# Mutating a minibinder against a heavy-metal-associated domain-containing protein

The target was a heavy-metal-associated domain-containing protein from an Actinomycetes bacterium, possibly just one domain of it.

Target sequence: MSDVFSVADMTCGHCKTTVENAVSSLDGVRSAEVNLEAKTVTVNHDETVDSTSIVGAIEDAGYQVA

Starting binder: SEEEMDRILDRIAARVPAAKNPVKGLRRLTERIIRNKGLPRVAREAVRKARRNLGNLRDVVEDETDDEAVKRDVDRFAELVDELEREVDANS

Predicted starting complex, target first:
């Protein structure tokens, strides 16, 4: 499954690494890819991971999901 | 104390604007640890996330400033997180 999240306050290379690592640490996430130009996080995950858990991981890292 | 932790985070964010995101995450996680001292699994998970976020904060601070007072504030915050974990463990 693939979901895309909008995170407008990602502005730099530290932001990309931080968010990708935070989301990838969730059990059942296969990959997480940040696009700094589009301000998006694309997450491939299995059915055991819901969008609330992904949003929570991004926000715990200090970023706001739209 | 929670008040001391909040003041430390405010000082860091004021001195290092690039640290605003990891500071925001640490504030969120600190509140979760404190509110969940009676639920050790929840509190320990928040401690683990806070330590990851502290690593991110240290990286930003090292890239952005040589100010030793800011570095001491980061270290003091880490000590306070360790104290919170000990309180959580005492409730286990």
């Amino acid at each position: 499954m693939s979901d895309v999240f909008s995170v407008a306050d990602m502005t730099c290379g530290h932001c990309k690494t931080t968010v990708e690592n935070a989301v990838s640490s969730l059990d059942g996430v296969r990959s997480a890819e940040v696009n700094l130009e589009a301000k998006t996080v694309t997450v491939n995950h299995d059915e055991t991971v819901d969008s609330t858990s992904i949003v929570g991981a991004i926000e715990d890292a200090g970023y706001q999901v739209a | 104390s929670e008040e001391e932790m909040d003041r430390i985070l405010d000082r860091i964010a004021a001195r290092v604007p690039a640290a605003k995101n990891p500071v925001k995450g640490l504030r969120r996680l600190t509140e979760r640890i404190i509110r969940n001292k009676g639920l050790p699994r929840v509190a320990r998970e928040a401690v683990r996330k806070a330590r990851r976020n502290l690593g991110n904060l240290r990286d930003v601070v090292e890239d952005e400033t040589d100010d030793e007072a800011v570095k001491r504030d980061v270290d003091r915050f880490a000590e306070l997180v360790d104290e919170l974990e000990r309180e959580v463990d005492a409730n286990s």

Nothing was measured in the laboratory; all structures and binding effects were computational predictions.

## Candidate 1: Pro22Glu and Arg52Ile

Binder Pro22, in helix 2, grazed target Ala61, while binder Arg52, in helix 3, grazed target Ala22 and Ser25. With Pro22Glu and Arg52Ile, the candidate was predicted to bind more weakly than the starting design, which remained the incumbent, or best design so far. Glu22 packed against target Thr18 and hydrogen-bonded to it, and Ile52 brushed target Ser25. These contacts did not explain the decline.

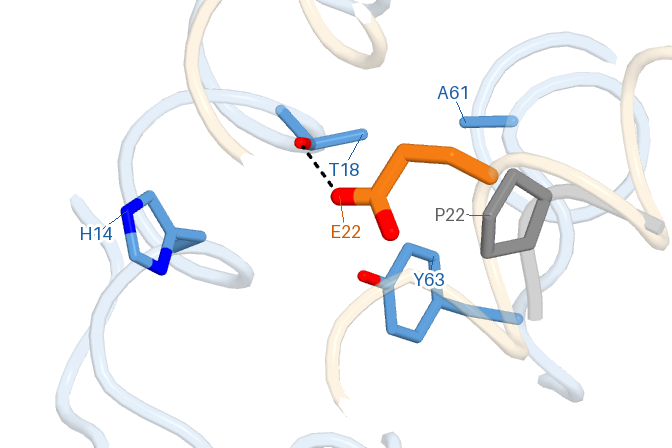
Pro22Glu, with the old side chain in gray, the new one in orange, and target His14, Thr18, Ala61 and Tyr63 in blue. Dashes in these pictures mark polar contacts in a single prediction; some don't hold up in repeat predictions, and the text doesn't count them.

## Candidate 2: Arg28Glu and Lys49Met

Binder Arg28, in helix 2, formed salt bridges with target Glu59 and Asp60, and binder Lys49 reached the same aspartate from helix 3. The predicted effect of Arg28Glu with Lys49Met was strongly negative. No reliable binding arrangement emerged. Reversing one positive charge and removing another probably spoiled the match to this acidic patch.

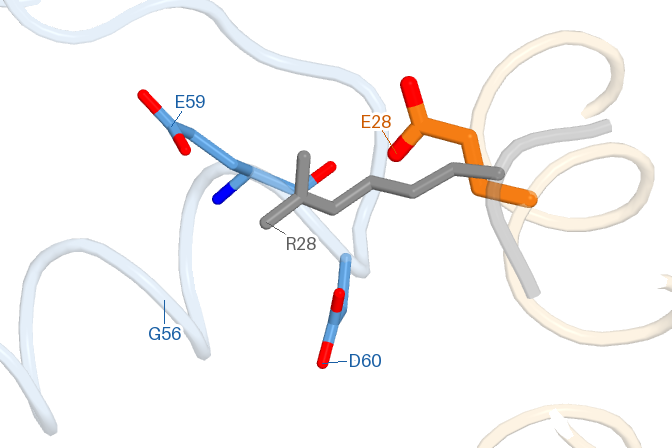
Arg28Glu with target Gly56, Glu59 and Asp60.

## Candidate 3: Asn21Glu and Lys24Asn

In binder helix 2, Asn21 hydrogen-bonded to the backbone of target Gly62 and rested against target Tyr63, while Lys24 lay against the same glycine. Asn21Glu and Lys24Asn made predicted binding much weaker, and the binder could not be placed with confidence. A charged glutamate side chain cannot donate a hydrogen bond, and both mutations made the binder more negative near an acidic surface. Either could have mattered.

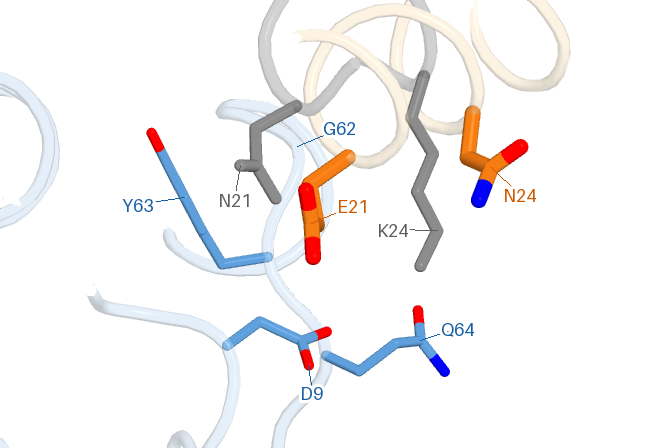
Asn21Glu and Lys24Asn with target Asp9, Gly62, Tyr63 and Gln64.

## Candidate 4: Ala14Glu and Pro22Ala

Ala14Glu changed a residue in binder helix 1 that had no lasting target contact, and Pro22Ala replaced the proline that grazed target Ala61. This candidate was predicted to bind more tightly and became the incumbent.

Glu14 also stayed off the target, and binder Ala22 made the same light contact as proline, so the contacts did not account for the gain. Alanine generally suits a helix better than proline and may have steadied helix 2, but its contribution could not be separated from that of Glu14.

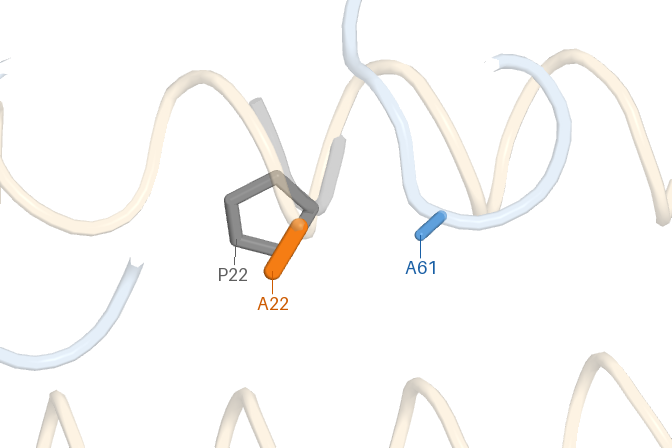
Pro22Ala beside target Ala61.

## Candidate 5: Arg28Glu and Asn53Pro

Arg28Glu again reversed the charge facing target Glu59 and Asp60. Asn53Pro replaced a helix 3 residue that hydrogen-bonded to the backbone of target Asp60. The pair was predicted to bind far more weakly, with no dependable model of the complex. Charge repulsion was a likely cause, consistent with candidate 2, and proline may also have distorted the helix.

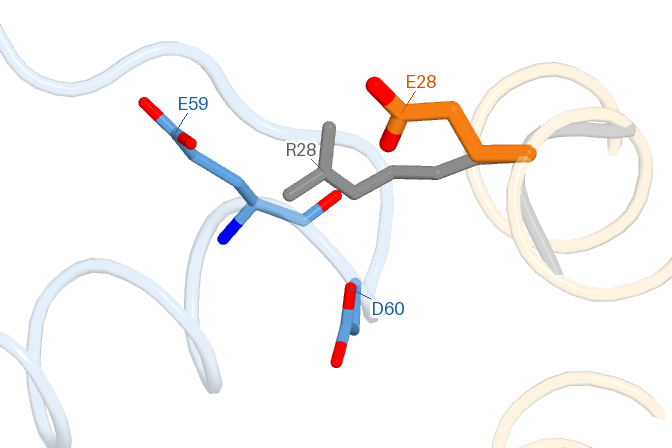
Arg28Glu, overlaid on the earlier design's pose, with target Glu59 and Asp60.

## Candidate 6: Lys49Arg and Asn53Asp

Both mutated binder residues engaged target Asp60, Lys49 through packing and a salt bridge, and Asn53 through a hydrogen bond to its backbone. For Lys49Arg with Asn53Asp, the predicted effect was positive, and both mutations were carried forward.

Arg49 kept the packing and the salt bridge, whereas Asp53 lost the hydrogen bond and only skimmed target Asp60 and Ala61. That bond was therefore dispensable in this setting. Arginine's broad guanidinium group may have paired better with the target carboxylate, although neither mutation was tested alone.

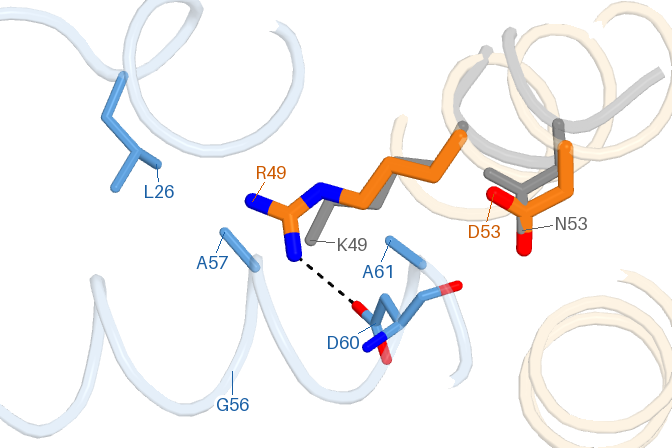
Lys49Arg and Asn53Asp with target Leu26, Gly56, Ala57, Asp60 and Ala61.

## Candidate 7: Gly25Gln and Asp53Ser

Binder Gly25, in helix 2, lay in light contact with the target stretch from Glu59 to Gly62, and binder Asp53 skimmed the middle of that stretch. Gly25Gln with Asp53Ser was predicted to bind much more weakly, and its position on the target was uncertain. Glycine, having no side chain, probably allowed a close approach that glutamine blocked.

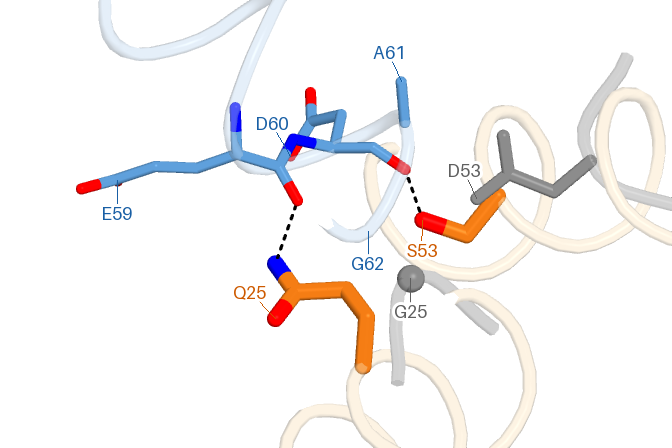
Gly25Gln and Asp53Ser with target Glu59, Asp60, Ala61 and Gly62.

## Candidate 8: Gly25Ala and Asn56Arg

Gly25Ala added just a methyl group opposite the same target stretch, and Asn56Arg enlarged a helix 3 residue that packed against target Thr18. A large negative effect was predicted, and no convincing complex was found. Even alanine may have been too big at position 25, though the long, charged Arg56 could also have been responsible.

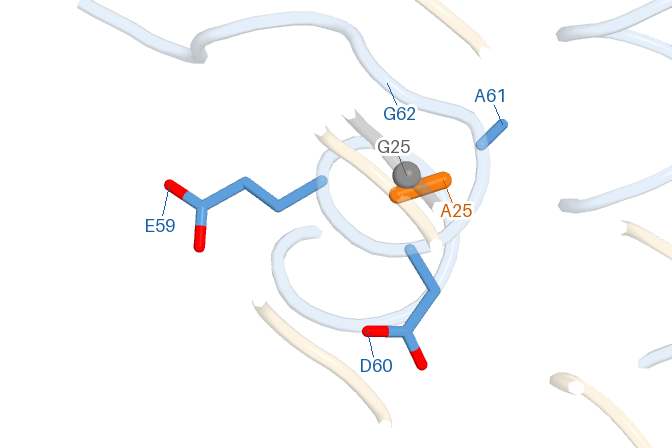
Gly25Ala opposite target Glu59, Asp60, Ala61 and Gly62.

## Candidate 9: Lys24Tyr and Asp53Trp

In the incumbent, binder Lys24 formed a salt bridge with target Asp9 and packed against target Gly62, while binder Asp53 lightly met target Asp60 and Ala61. Introducing two aromatic residues, Lys24Tyr and Asp53Trp, sharply weakened predicted binding. The modelling settled on no clear bound position. Tyrosine could not replace the salt bridge, and tryptophan may have crowded the interface.

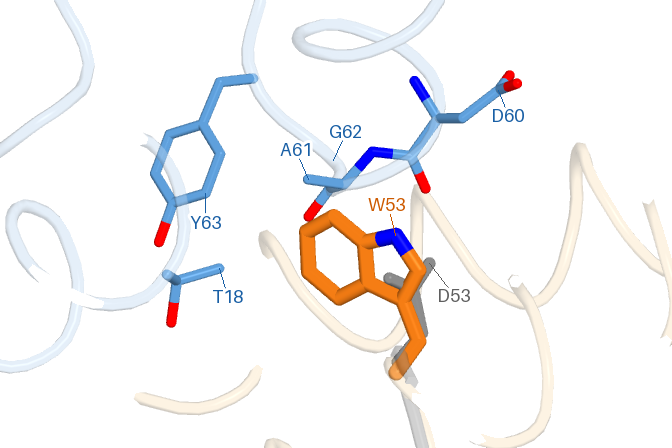
Asp53Trp, overlaid on the earlier design's pose, with target Thr18, Asp60, Ala61, Gly62 and Tyr63.

## Candidate 10: Ala13Glu and Lys24Arg

Ala13Glu altered a helix 1 position without a stable target contact, and Lys24Arg preserved the positive charge beside target Asp9 and Gly62. The resulting binder was predicted to bind more tightly, so it replaced the incumbent.

Arg24 packed against target Gly62 and also Gln64, but the salt bridge to target Asp9 was gone. Glu13 made no persistent contact. Broader packing by arginine was a plausible explanation, although an indirect contribution from Glu13 could not be excluded.

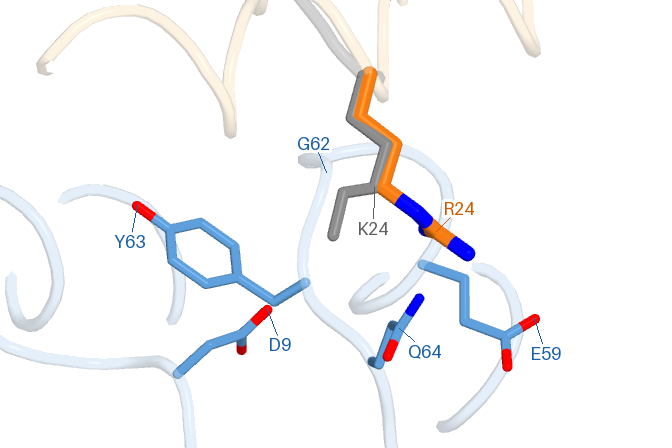
Lys24Arg with target Asp9, Glu59, Gly62, Tyr63 and Gln64.

## Candidate 11: Arg28His and Arg49Lys

Binder Arg28 formed salt bridges with target Glu59 and Asp60, and binder Arg49 with Asp60. After Arg28His and Arg49Lys, the design was predicted to bind far more weakly.

Lys49 retained the packing and salt bridge, but His28 had no consistent hold on the target, and binder Asn56 lost its packing against target Thr18. Histidine, shorter than arginine and mostly uncharged at neutral pH, was probably a poor partner for the two carboxylates.

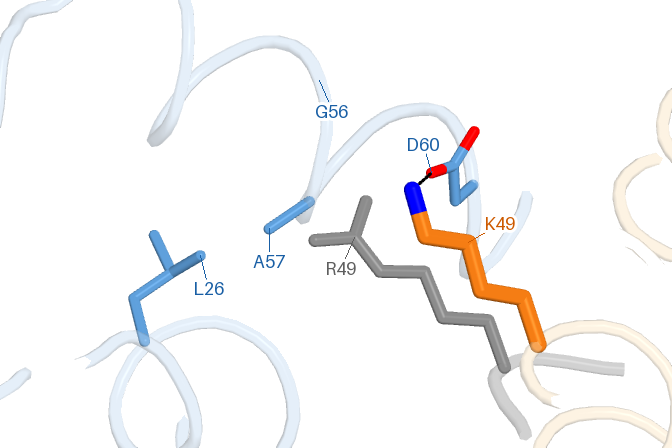
Arg49Lys with target Leu26, Gly56, Ala57 and Asp60.

## Candidate 12: Arg49Lys and Asn56Ser

Arg49Lys, at the salt bridge to target Asp60, was now paired with Asn56Ser, which shortened the residue resting on target Thr18. Here the predicted effect was negative.

Lys49 again kept its contacts, and Ser56 hydrogen-bonded to target Thr18 in place of the packing. The result fitted a preference for arginine at position 49, for packing at position 56, or both. Since candidate 11 shared Arg49Lys and fell further, His28 probably contributed to that larger loss.

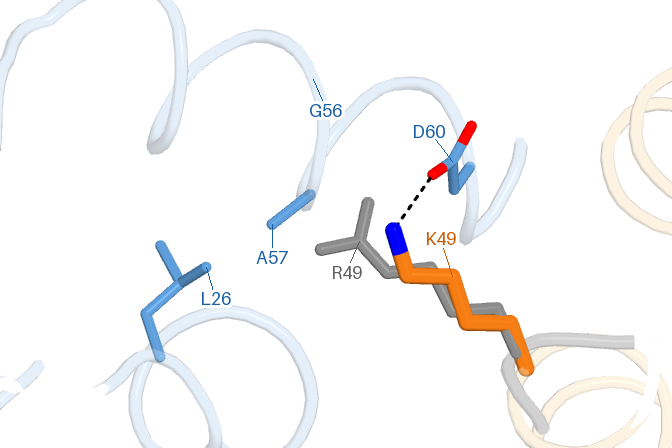
Arg49Lys near target Asp60, with target Leu26, Gly56 and Ala57 also drawn.

## Candidate 13: Arg24Tyr and Arg52Thr

Binder Arg24 lay against target Gly62 and Gln64, and in this incumbent binder Arg52 hydrogen-bonded to target Ser25. Arg24Tyr and Arg52Thr gave a candidate predicted to bind more weakly.

Tyr24 packed against the same two residues, Thr52 made no regular target contact, and binder Asn56 no longer packed against target Thr18. The lost contacts, or the removal of two positive charges facing an acidic target, may have caused the decline. Because tyrosine was accommodated here, Trp53 became the likelier source of disruption in candidate 9.

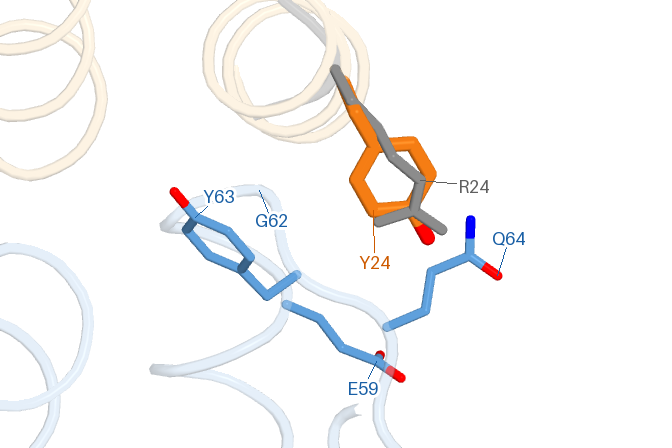
Arg24Tyr with target Glu59, Gly62, Tyr63 and Gln64.

## Candidate 14: Leu29Pro and Val60Lys

Leu29, in binder helix 2, packed against target Asp60, while Val60, in binder helix 3, just reached target His14. Leu29Pro with Val60Lys had a strongly negative predicted effect and left the binding geometry unresolved. Proline lacks the backbone NH needed for helical hydrogen bonding, so it probably disturbed the helix next to binder Arg28. The share due to Lys60 was unknown.

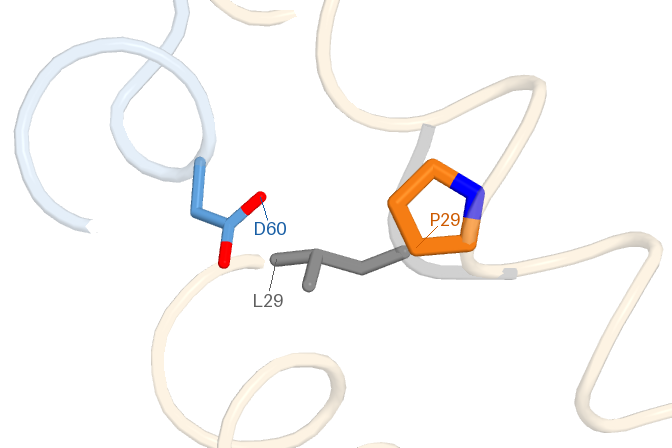
Leu29Pro, overlaid on the earlier design's pose, beside target Asp60.

## Candidate 15: Gly25Ser and Asp59Ser

Gly25Ser put a small polar side chain opposite the target stretch from Glu59 to Gly62. Asp59Ser changed a binder helix 3 residue in marginal contact with target His14. Much weaker binding was predicted, without a trustworthy placement of the binder. Glutamine, alanine and serine at position 25 had now fared alike with different partner mutations, which suggested that there was no room for a side chain.

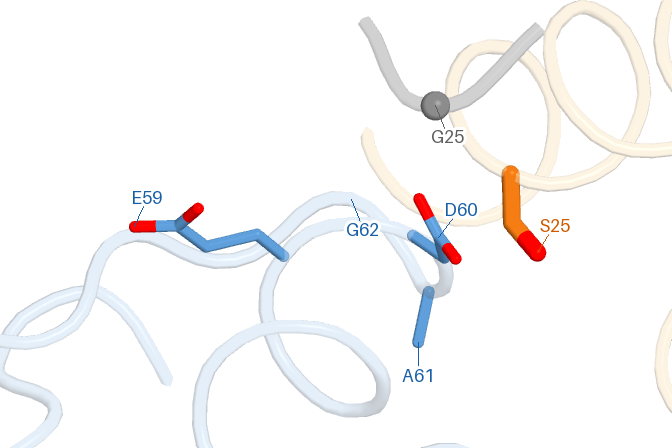
Gly25Ser with target Glu59, Asp60, Ala61 and Gly62.

## Candidate 16: Asn21Pro and Asn56Asp

Binder Asn21 hydrogen-bonded to the backbone of target Gly62 and leaned on target Tyr63, and binder Asn56 packed against target Thr18. The predicted effect of Asn21Pro with Asn56Asp was negative.

Pro21 kept the tyrosine contact but lost the hydrogen bond. Asp56 kept its packing and added a hydrogen bond to target Thr18, and binder Arg52 gained packing against target Ala22. The loss at position 21, or the extra negative charge, may have outweighed these gains.

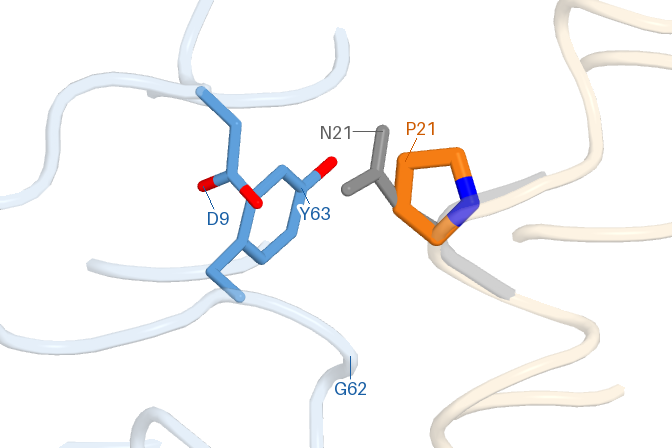
Asn21Pro with target Asp9, Gly62 and Tyr63.

## Candidate 17: Arg24His and Arg49Asn

Arg24His replaced the binder arginine lying on target Gly62 and Gln64, and Arg49Asn replaced one paired with target Asp60. This candidate was predicted to bind far more weakly, and no well-defined complex resulted. The shorter, largely neutral side chains probably sacrificed both reach and electrostatic attraction.

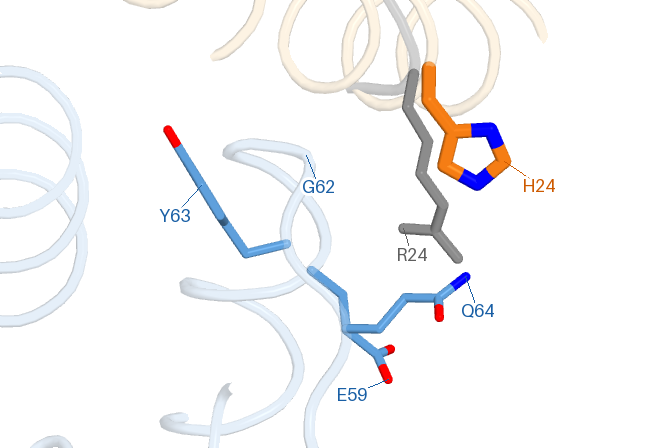
Arg24His, overlaid on the earlier design's pose, with target Glu59, Gly62, Tyr63 and Gln64.

## The final design

Candidate 10 was the best overall, carrying Ala13Glu, Ala14Glu, Pro22Ala, Lys24Arg, Lys49Arg and Asn53Asp. It was predicted to bind much more tightly than the starting design, and its interface was modelled with confidence.

Final binder: SEEEMDRILDRIEERVPAAKNAVRGLRRLTERIIRNKGLPRVAREAVRRARRDLGNLRDVVEDETDDEAVKRDVDRFAELVDELEREVDANS

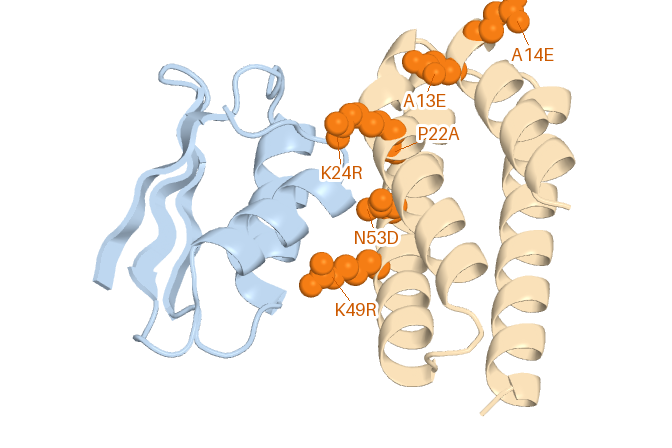
The whole final complex, with the target in pale blue, the binder in pale orange, and side chains that differ from the start as orange spheres.

## What this target wanted from a binder

The predictions favored long, positively charged side chains around target Glu59 and Asp60. Binder Arg28 formed salt bridges with both, while binder Arg32 and Arg49 paired with the aspartate and Leu29 packed against it. Arginine appeared preferable to lysine at position 49; position 32 was never varied.

Along the neighboring target loop, the favored design used binder Asn21 to hydrogen-bond to the backbone of target Gly62 and pack against Tyr63, and binder Arg24 to cover target Gly62 and Gln64. Glycine at binder position 25 seemed necessary for close approach. From helix 3, Arg52 hydrogen-bonded to target Ser25, and the compact Asp53 and Asn56 packed against target Ala61 and Thr18, respectively.

The predictions disfavored candidates with a side chain at binder position 25, glutamate or histidine at 28, neutral residues at 24 or 49, tryptophan at 53, or proline at 21, 29 or 53. A new hydrogen bond to target Thr18 was never enough to improve a candidate. Because mutations came in pairs, these individual preferences were inferences, but together they favored intact helices that sat close to the target and surrounded its Asp60 with arginines.